# Designing a minibinder against the regulator of nucleoside diphosphate kinase

How do you grip a surface that is comfortable in water? Our site on the bacterial regulator of nucleoside diphosphate kinase is crowded with carboxylates, with a few nonpolar side chains among them. A binder has to compensate for the water it strips from those charges.

Here is the target: MTKPKIIINDLDAERLDSLMAQPAYAGSAITEALNAELDRADIVTPQEIPANVVTMNSTVRFLDLISNEERTRTLVYPAALKDSNEQLSVMAPIGAALLGLHVNDEISWALPNGVETRVKVLEIVYQPEAAGEYHR

And here is our 70-residue starting design: EEEEEEERAERRLRRKYEEPRRNGRGYSYFIAALSERDLEEAERYALRHGNEDPSFRFLRRRIRRALERR

Predicted complex (target, then binder):
């Protein structure tokens, strides 16, 4: 079982690469997993990203297949996390798993530390790029 | 003669730095397989092509980071 090849805009890729290099994240299991995803990703410009792909700062409705609970969260960088009821860090297992997936993609994703995540993307409620906001 | 030599050099660089990446090999594998001299060459190649393909901008940044560690 493999995660689909992700599509990511180059702004998000650059920001993630810089974040993962910080001492707090270097060498972590989530960084190792995200690194592997970026390593094989399709990298496009923000203008080229499809409207049905999860990007940073997107608001995503998804199904957590382990808990069978549907959730809606805005995918954010850790520094922007203020309300875990509305936001989800890209450095959290579910957040990292969602990044770059298309609507209706389903993934079972295991981190090197044994943490497993199973999610399905149901809807992208808001994507900055589709709204013409290429700098968020 | 010099034009043929430059064309031959560019084909070599494309085979070395572009074709393996297109064959599904990841950036980390690609970077680990190259010597420091080849990484410096790959960085220059990626710089020349970065405006055309954002994946080369990402590659260049990762190459630079790898060189700084060595």
């Amino acid at each position: 079982m493999t995660k689909p090849k992700i599509i990511i805009n180059d702004l998000d890729a650059e920001r993630l690469d810089s974040l993962m290099a910080q001492p707090a994240y270097a060498g972590s299991a989530i960084t190792e997993a995200l690194n592997a995803e970026l390593d094989r990703a399709d990298i496009v410009t923000p203008q080229e990203i499809p409207a049905n792909v999860v990007t940073m700062n997107s608001t995503v409705r998804f199904l957590d297949l382990i808990s069978n609970e549907e959730r809606t969260r805005t995918l954010v960088y850790p520094a922007a996390l203020k309300d875990s009821n509305e936001q989800l860090s890209v450095m959290a297992p579910i957040g990292a798993a969602l990044l770059g997936l298309h609507v209706n993609d389903e993934i079972s994703w295991a981190l090197p530390n044994g943490v497993e995540t199973r999610v399905k993307v149901l809807e992208i409620v808001y994507q900055p790029e589709a709204a013409g906001e290429y700098h968020r | 003669e010099e034009e043929e030599e430059e064309e031959r050099a560019e084909r070599r660089l494309r085979r070395k730095y572009e074709e393996p990446r297109r064959n599904g090999r990841g950036y980390s594998y690609f970077i680990a397989a190259l010597s420091e001299r080849d990484l410096e060459e790959a960085e220059r190649y990626a710089l020349r092509h970065g405006n055309e393909d954002p994946s080369f901008r990402f590659l260049r940044r990762r190459i630079r980071r790898a060189l700084e560690r060595r």

Every complex we discuss is a computed model, and every outcome is a prediction rather than a measurement. Mutations are always in the binder, and each mutant is built on, and compared with, the best design so far. At the outset, the binder has no reliable placement on the target.

## R12L, G26D, H49N and S55A

We begin with R12L, G26D, H49N and S55A, and the mutant is predicted to bind worse. Neither design docks convincingly, so contacts cannot tell us why. We keep the starting design.

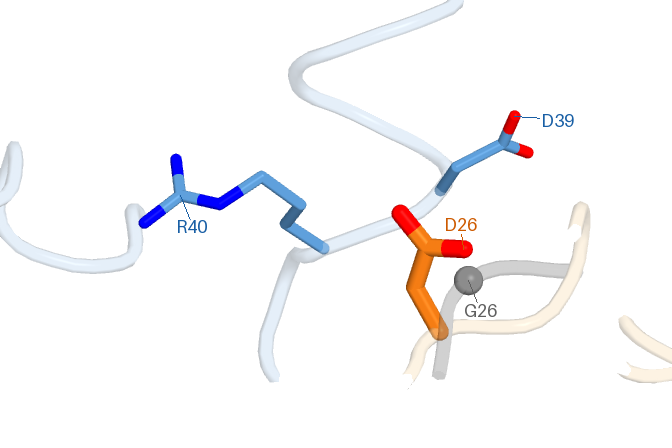
G26D is shown with the old residue in gray, the new in orange, and target Asp39 and Arg40 in blue. Here and below, any dashes link polar atoms that lie close in one sampled model; the description keeps to bonds found in a majority of the models.

## Y27R and L47R

With Y27R and L47R, the modelled interface improves. A defined complex appears, in which binder Arg27, on the second helix, hydrogen-bonds to the backbone of target Leu38, Asp39 and Ala41. Its own backbone also pairs with that of Asp39. Arginine's many donors suit the carbonyls exposed where a target helix ends. Binder Arg47 makes no lasting contact, so Arg27 is the likelier contributor. We carry both forward.

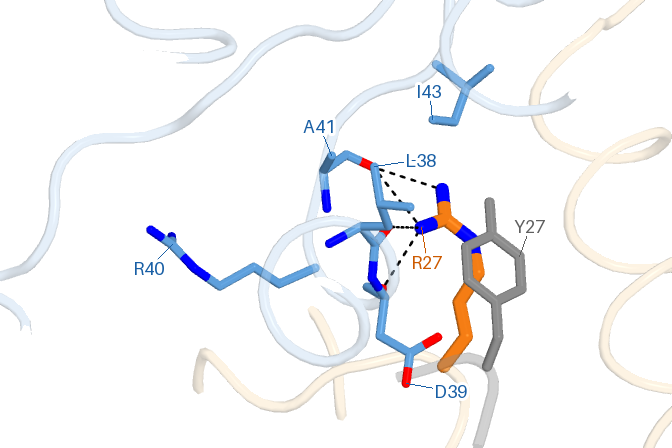
Y27R is shown with target Leu38, Asp39, Arg40, Ala41 and Ile43.

## P54D, R61M and R62M

Next come P54D, R61M and R62M, a large predicted loss that leaves the binder's placement uncertain. All sit on its fourth helix. Pro54 had rested against target Asp10, Ile43, Val44 and Thr45. Both arginines had formed salt bridges with target Asp17, and Arg62 also with Asp39. Removing positive charge while adding negative plausibly suits this acidic surface poorly.

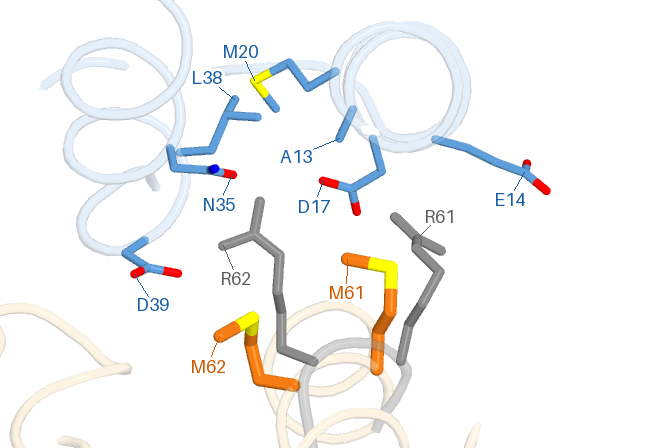
R62M and R61M are laid onto the earlier pose, near target Glu14, Asp17, Asn35 and Asp39.

## S28H and R65K

S28H and R65K send computed binding sharply down, and the defined complex disappears. Binder Ser28 had hydrogen-bonded to target Asp39, while binder Arg65 paired with target Asp17. Histidine may be too bulky, or lysine, though still positive, too short.

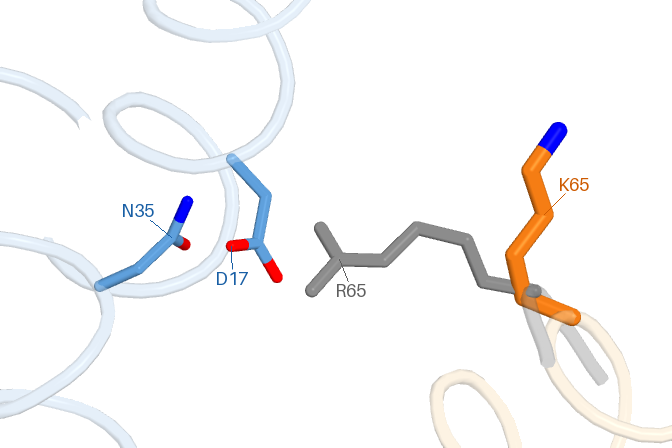
R65K is laid onto the earlier pose, beside target Asp17 and Asn35.

## F58L, R61P and R65Y

The mutant with F58L, R61P and R65Y is predicted to bind far worse, with no dependable docking. Binder Phe58 had covered target Ala13, Leu38 and Ile43, and leucine offers less surface. Both replaced arginines had paired with target Asp17, and a mid-helix proline may also distort the binder.

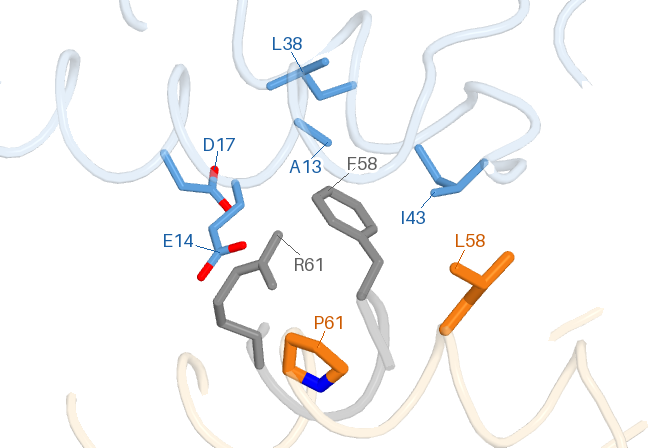
F58L and R61P are laid onto the earlier pose, with target Ala13, Glu14, Asp17, Leu38 and Ile43.

## R25L, H49L and S55N

Now take R25L, H49L and S55N, which are computed to be favorable. Binder Ser55 only grazed target Ile43; the longer Asn55 lies against it and hydrogen-bonds to its backbone, as suits an amide beside a strand. Binder Phe58 also gains contact with target Asp17. Binder position 25 still just brushes target Arg40, and position 49 stays unengaged, so Asn55 is the probable contributor. We keep all three.

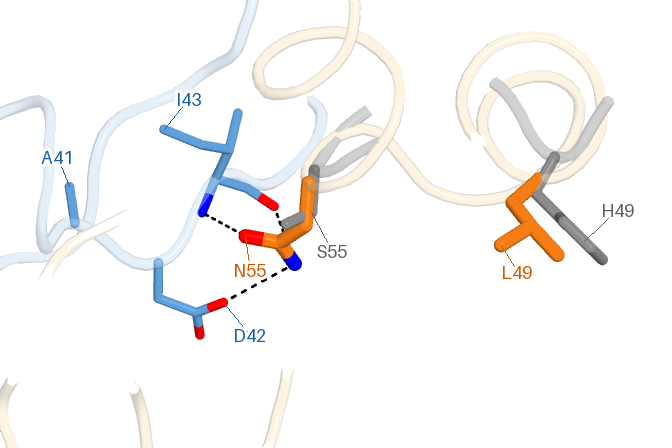
S55N and H49L are shown with target Ala41, Asp42 and Ile43.

## R21E, G24E and R65Y

With R21E, G24E and R65Y, the modelled interface deteriorates badly and loses its definition. Binder Arg21 had hydrogen-bonded to the backbone of target Ala41, despite the like charge of target Lys5 nearby. Binder Gly24 and Arg65 made only glancing contacts. Glutamate cannot donate that bond, and the acidic site may repel the added charges.

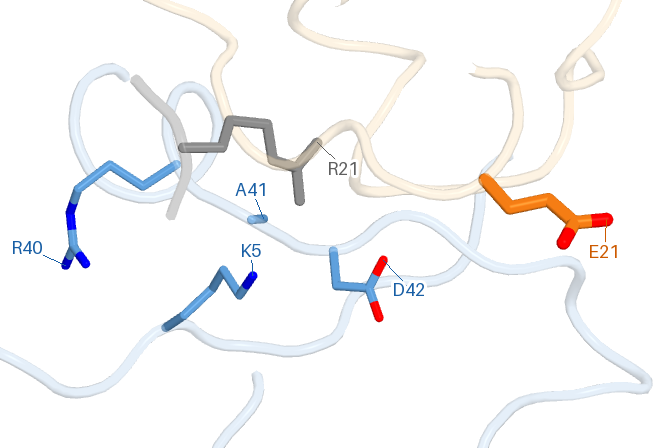
R21E is laid onto the earlier pose, with target Lys5, Arg40, Ala41 and Asp42.

## R21M and A33R

R21M and A33R give a predicted loss. Neither new residue holds a target contact, and the bond from position 21 to target Ala41 goes. Binder Arg27 also loses a backbone hydrogen bond to target Asp39. New packing by binder Arg27 and Arg61 apparently fails to compensate.

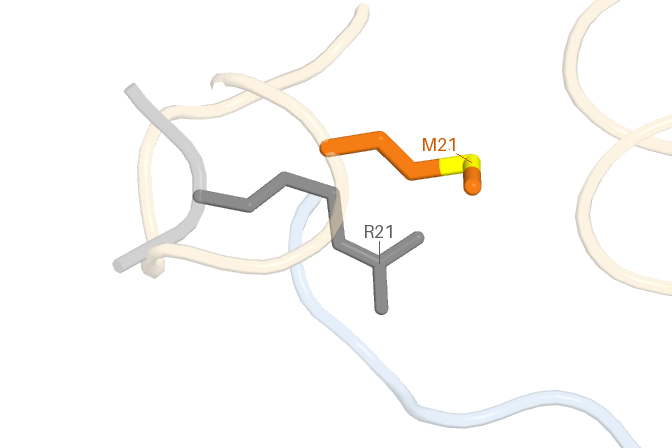
R21M is shown with the old binder laid onto the new pose and no target residue close enough to draw.

## E4P, E52Y and F58I

What about E4P, E52Y and F58I? Computed binding goes down steeply. Binder Ile58 still meets target Ala13 and Ile43, but misses Asp17 and Leu38, which the ring reached. Binder Arg21 loses its bond to target Ala41, although binder Arg61 gains a salt bridge with target Glu14. Positions 4 and 52 engage nothing on the target, so suspicion falls on the smaller, branched isoleucine.

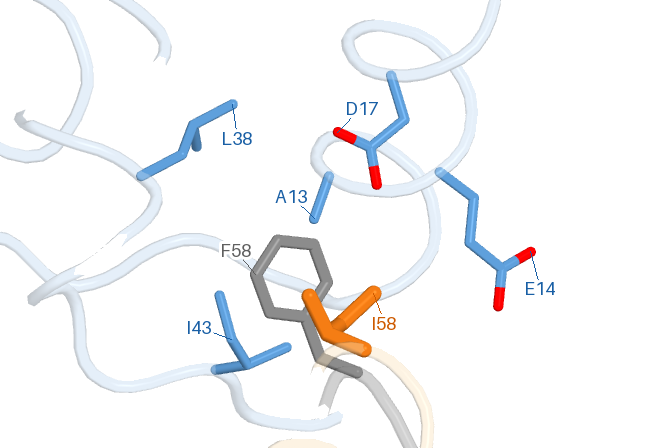
F58I is shown with target Ala13, Glu14, Asp17, Leu38 and Ile43.

## R21M, R57A and E68A

R21M, R57A and E68A are computed to be strongly unfavorable, and no clear complex remains. We remove binder Arg21, which bonded to target Ala41, and binder Arg57, which paired with target Asp10. Binder Glu68 had no regular target partner. Lost polar contacts may matter, but we cannot divide the blame.

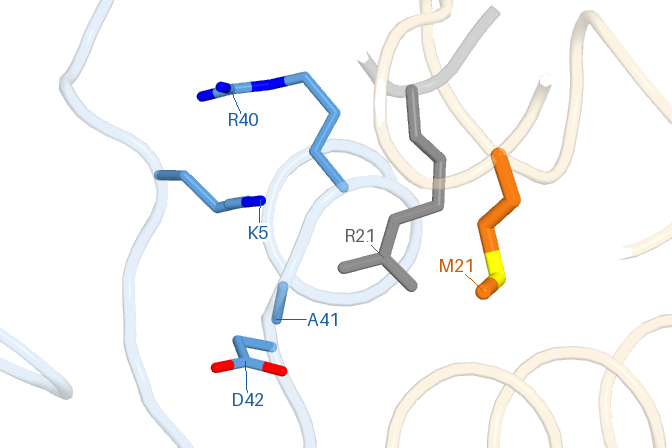
R21M is laid onto the earlier pose, near target Lys5, Arg40, Ala41 and Asp42.

## P54F and R62N

Combining P54F with R62N brings a large predicted loss and uncertain docking. Phenylalanine may crowd the spot where compact Pro54 met target Asp10, Ile43 and Val44. Asparagine, short and neutral, cannot reproduce binder Arg62's salt bridges to target Asp17 and Asp39.

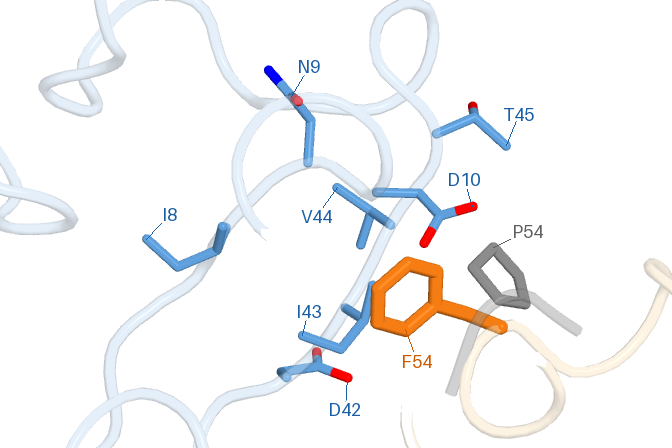
P54F is laid onto the earlier pose, among target residues including Asp10, Ile43, Val44 and Thr45.

## E1G, E4P and A33R

The mutant carrying E1G, E4P and A33R is predicted to bind better. None of these positions holds on to the target before or after, so contacts do not explain the gain. We keep all three, although two appeared earlier in losing combinations.

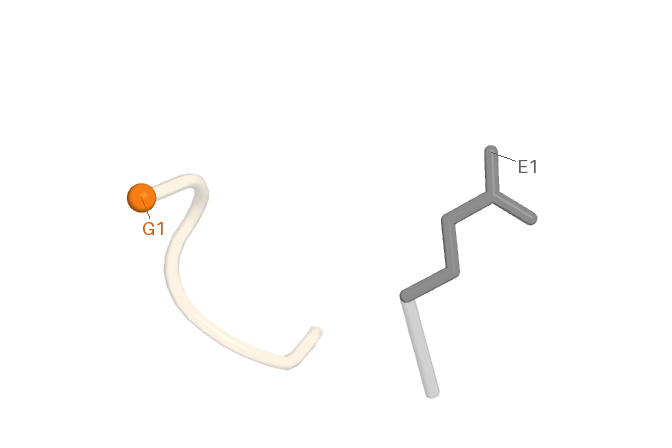
E1G is shown with the old binder laid onto the new pose and no target residue within drawing distance.

## R21M and E68A

With R21M and E68A, computed binding goes far down and the placement becomes unreliable. Binder Arg21 had by now added a salt bridge with target Asp42 to its bond with Ala41. Methionine can make neither, though we cannot exclude an indirect effect of replacing the noncontacting binder Glu68.

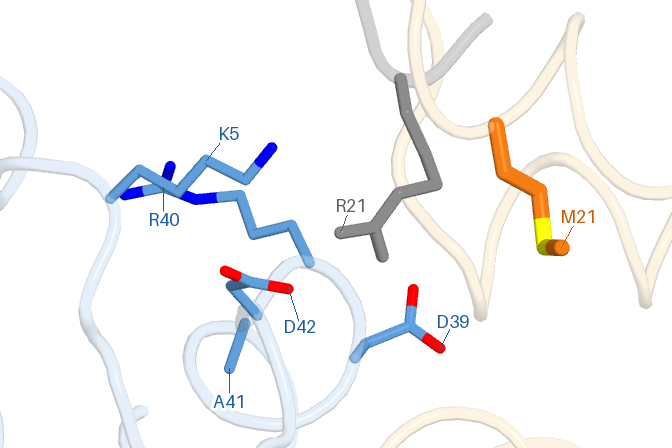
R21M is laid onto the earlier pose, with target Lys5 and Asp39 through Asp42.

## K16L, R21M, D38E and Y45W

K16L, R21M, D38E and Y45W together yield a predicted gain. Binder Met21 gives up arginine's polar bonds, avoids repulsion from target Lys5, and settles against target Arg40. The other mutated positions make no persistent target contact, and binder Phe58 loses touch with target Asp17. Since R21M also occurs in three losing mutants, its value seems to depend on the surrounding sequence. All four mutations go forward.

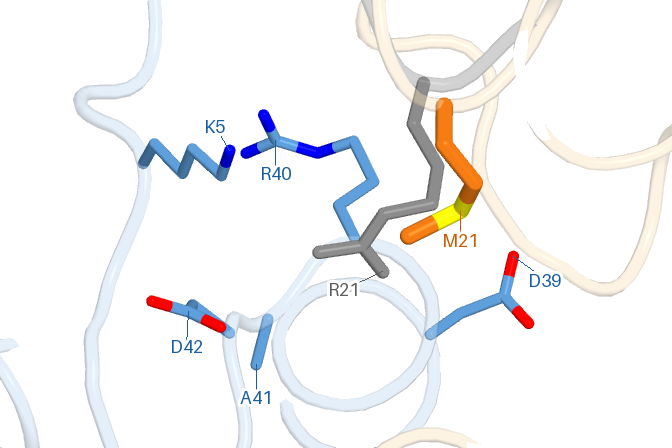
R21M is shown with target Lys5, Asp39, Arg40, Ala41 and Asp42.

## M21T, G26N, N55Y and R62M

Under M21T, G26N, N55Y and R62M, the modelled interface deteriorates severely, leaving no trustworthy arrangement. Binder Asn55 had hydrogen-bonded to target Asp42 and Ile43, and binder Arg62 had linked target Asp17, Asn35 and Asp39. Losing these polar groups is a plausible cause, though the other two mutations, beside target Arg40, may contribute.

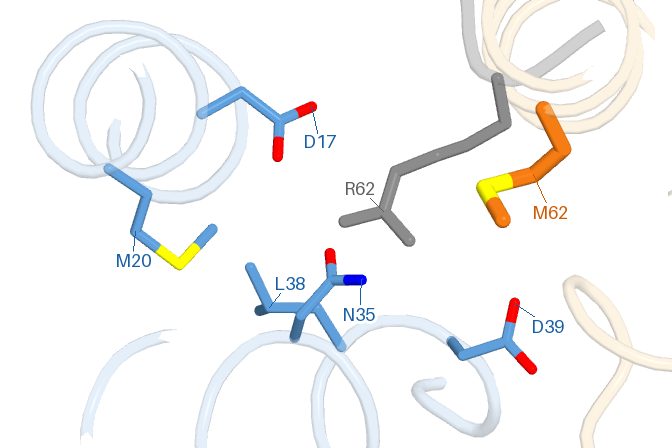
R62M is laid onto the earlier pose, with target Asp17, Met20, Asn35, Leu38 and Asp39.

## R57A and R61E

R57A and R61E are computed to be unfavorable. Binder Ala57 loses the salt bridge to target Asp10, and binder Glu61 loses light contacts with target Ala13, Glu14 and Asp17. The complex persists, with binder Phe58 and Arg65 now leaning on Asp17, but the charge match is presumably poorer.

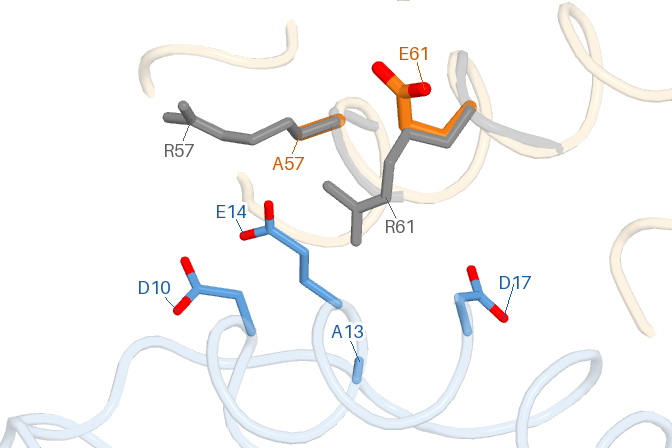
R61E and R57A are shown with target Asp10, Ala13, Glu14 and Asp17.

## G26A, S28V and R62A

Try G26A, S28V and R62A, and the design is predicted to bind much worse, without a settled position. Binder Ser28 and Arg62 both held target Asp39, which binder Gly26 skimmed. Valine lacks the hydroxyl and alanine the charge, probably leaving that carboxylate short of partners.

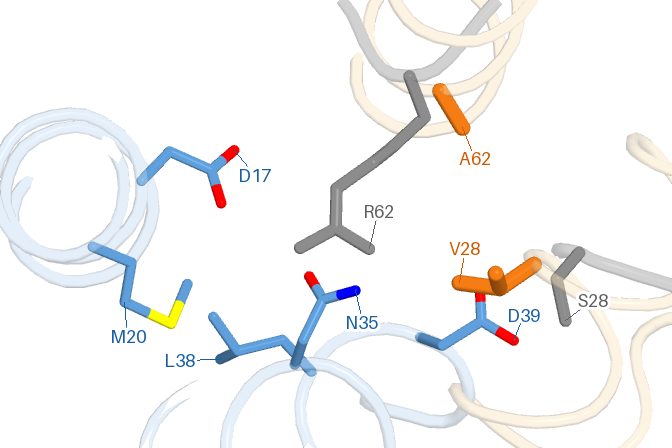
R62A and S28V are laid onto the earlier pose, near target Asp17, Asn35 and Asp39.

## G26R, S28Y, R33A and N55A

G26R, S28Y, R33A and N55A produce a large predicted loss, again without credible docking. Bulky residues at binder positions 26 and 28 may crowd target Asp39 and Arg40, while alanine cannot supply binder Asn55's side-chain hydrogen bonds. Binder Arg33 had no sustained target contact to lose.

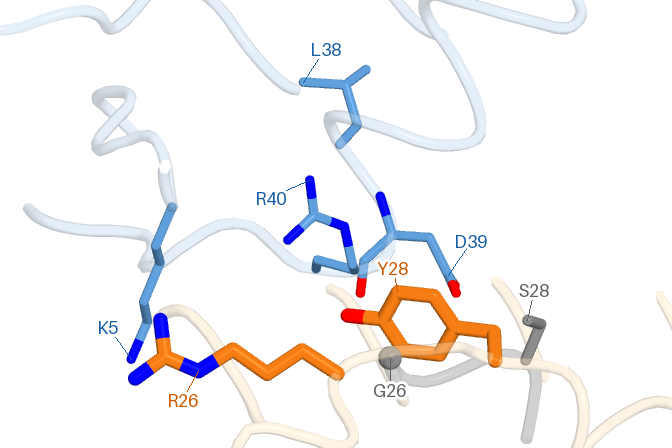
S28Y and G26R are laid onto the earlier pose, with target Lys5, Leu38, Asp39 and Arg40.

## R27I and N55Y

With R27I and N55Y, computed binding goes down sharply. Binder Ile27 touches target Asp39 and keeps the backbone pairing, but loses arginine's bonds to the backbone of Leu38, Asp39 and Ala41. Binder Tyr55 still lies against target Ile43, without hydrogen-bonding to it or to Asp42. Packing alone seems a poor substitute.

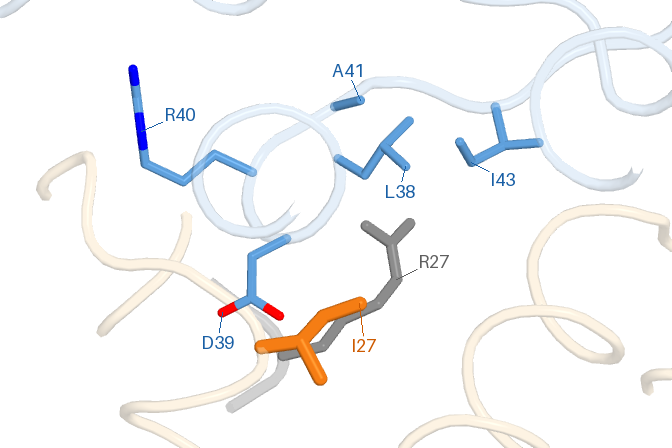
R27I is shown with target Leu38, Asp39, Arg40, Ala41 and Ile43.

## What this target wants

The best design overall is the one that adds K16L, R21M, D38E and Y45W to the retained Y27R, L47R, R25L, H49L, S55N, E1G, E4P and A33R. It is predicted to bind far better than the start, with a confidently modelled interface.

Its sequence is: GEEPEEERAERRLRRLYEEPMRNGLGRSYFIARLSERELEEAERWARRLGNEDPNFRFLRRRIRRALERR

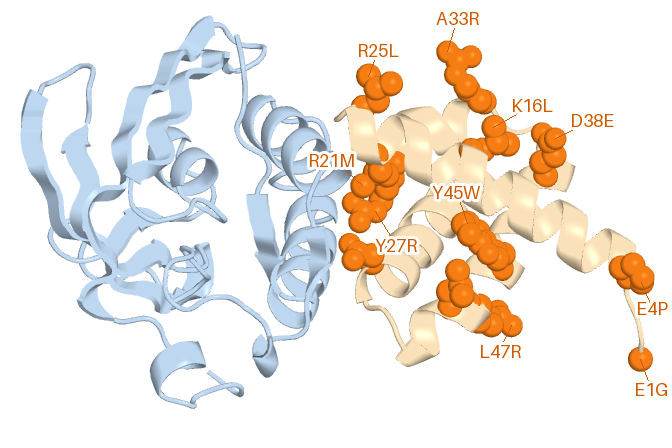
The final complex shows the target in pale blue, the binder in pale orange, and side chains that differ from the start as orange spheres.

Because the mutations come in groups, individual preferences remain inferences. The predictions favor hydrogen bonds to the target's exposed backbone: arginine at binder position 27 for Leu38, Asp39 and Ala41, and asparagine at 55 for Ile43. For the target's carboxylates, they favor a small hydroxyl at binder position 28 beside Asp39, and arginines at 57 for Asp10, at 62 for Asp17 and Asp39, and at 65 for Asp17.

Nonpolar contacts complete the fit. Binder Phe58 spreads its ring over target Ala13, Leu38 and Ile43, while compact binder Pro54 sits by target Ile43 and Val44. Binder Met21 can rest on target Arg40, though only one combination containing it is favored.

The predictions argue against adding acidic residues on the binding face, removing the fourth helix's interface arginines, crowding positions 26, 28 or 54, shrinking Phe58, and trading the hydrogen bonds at 27 and 55 for bulk.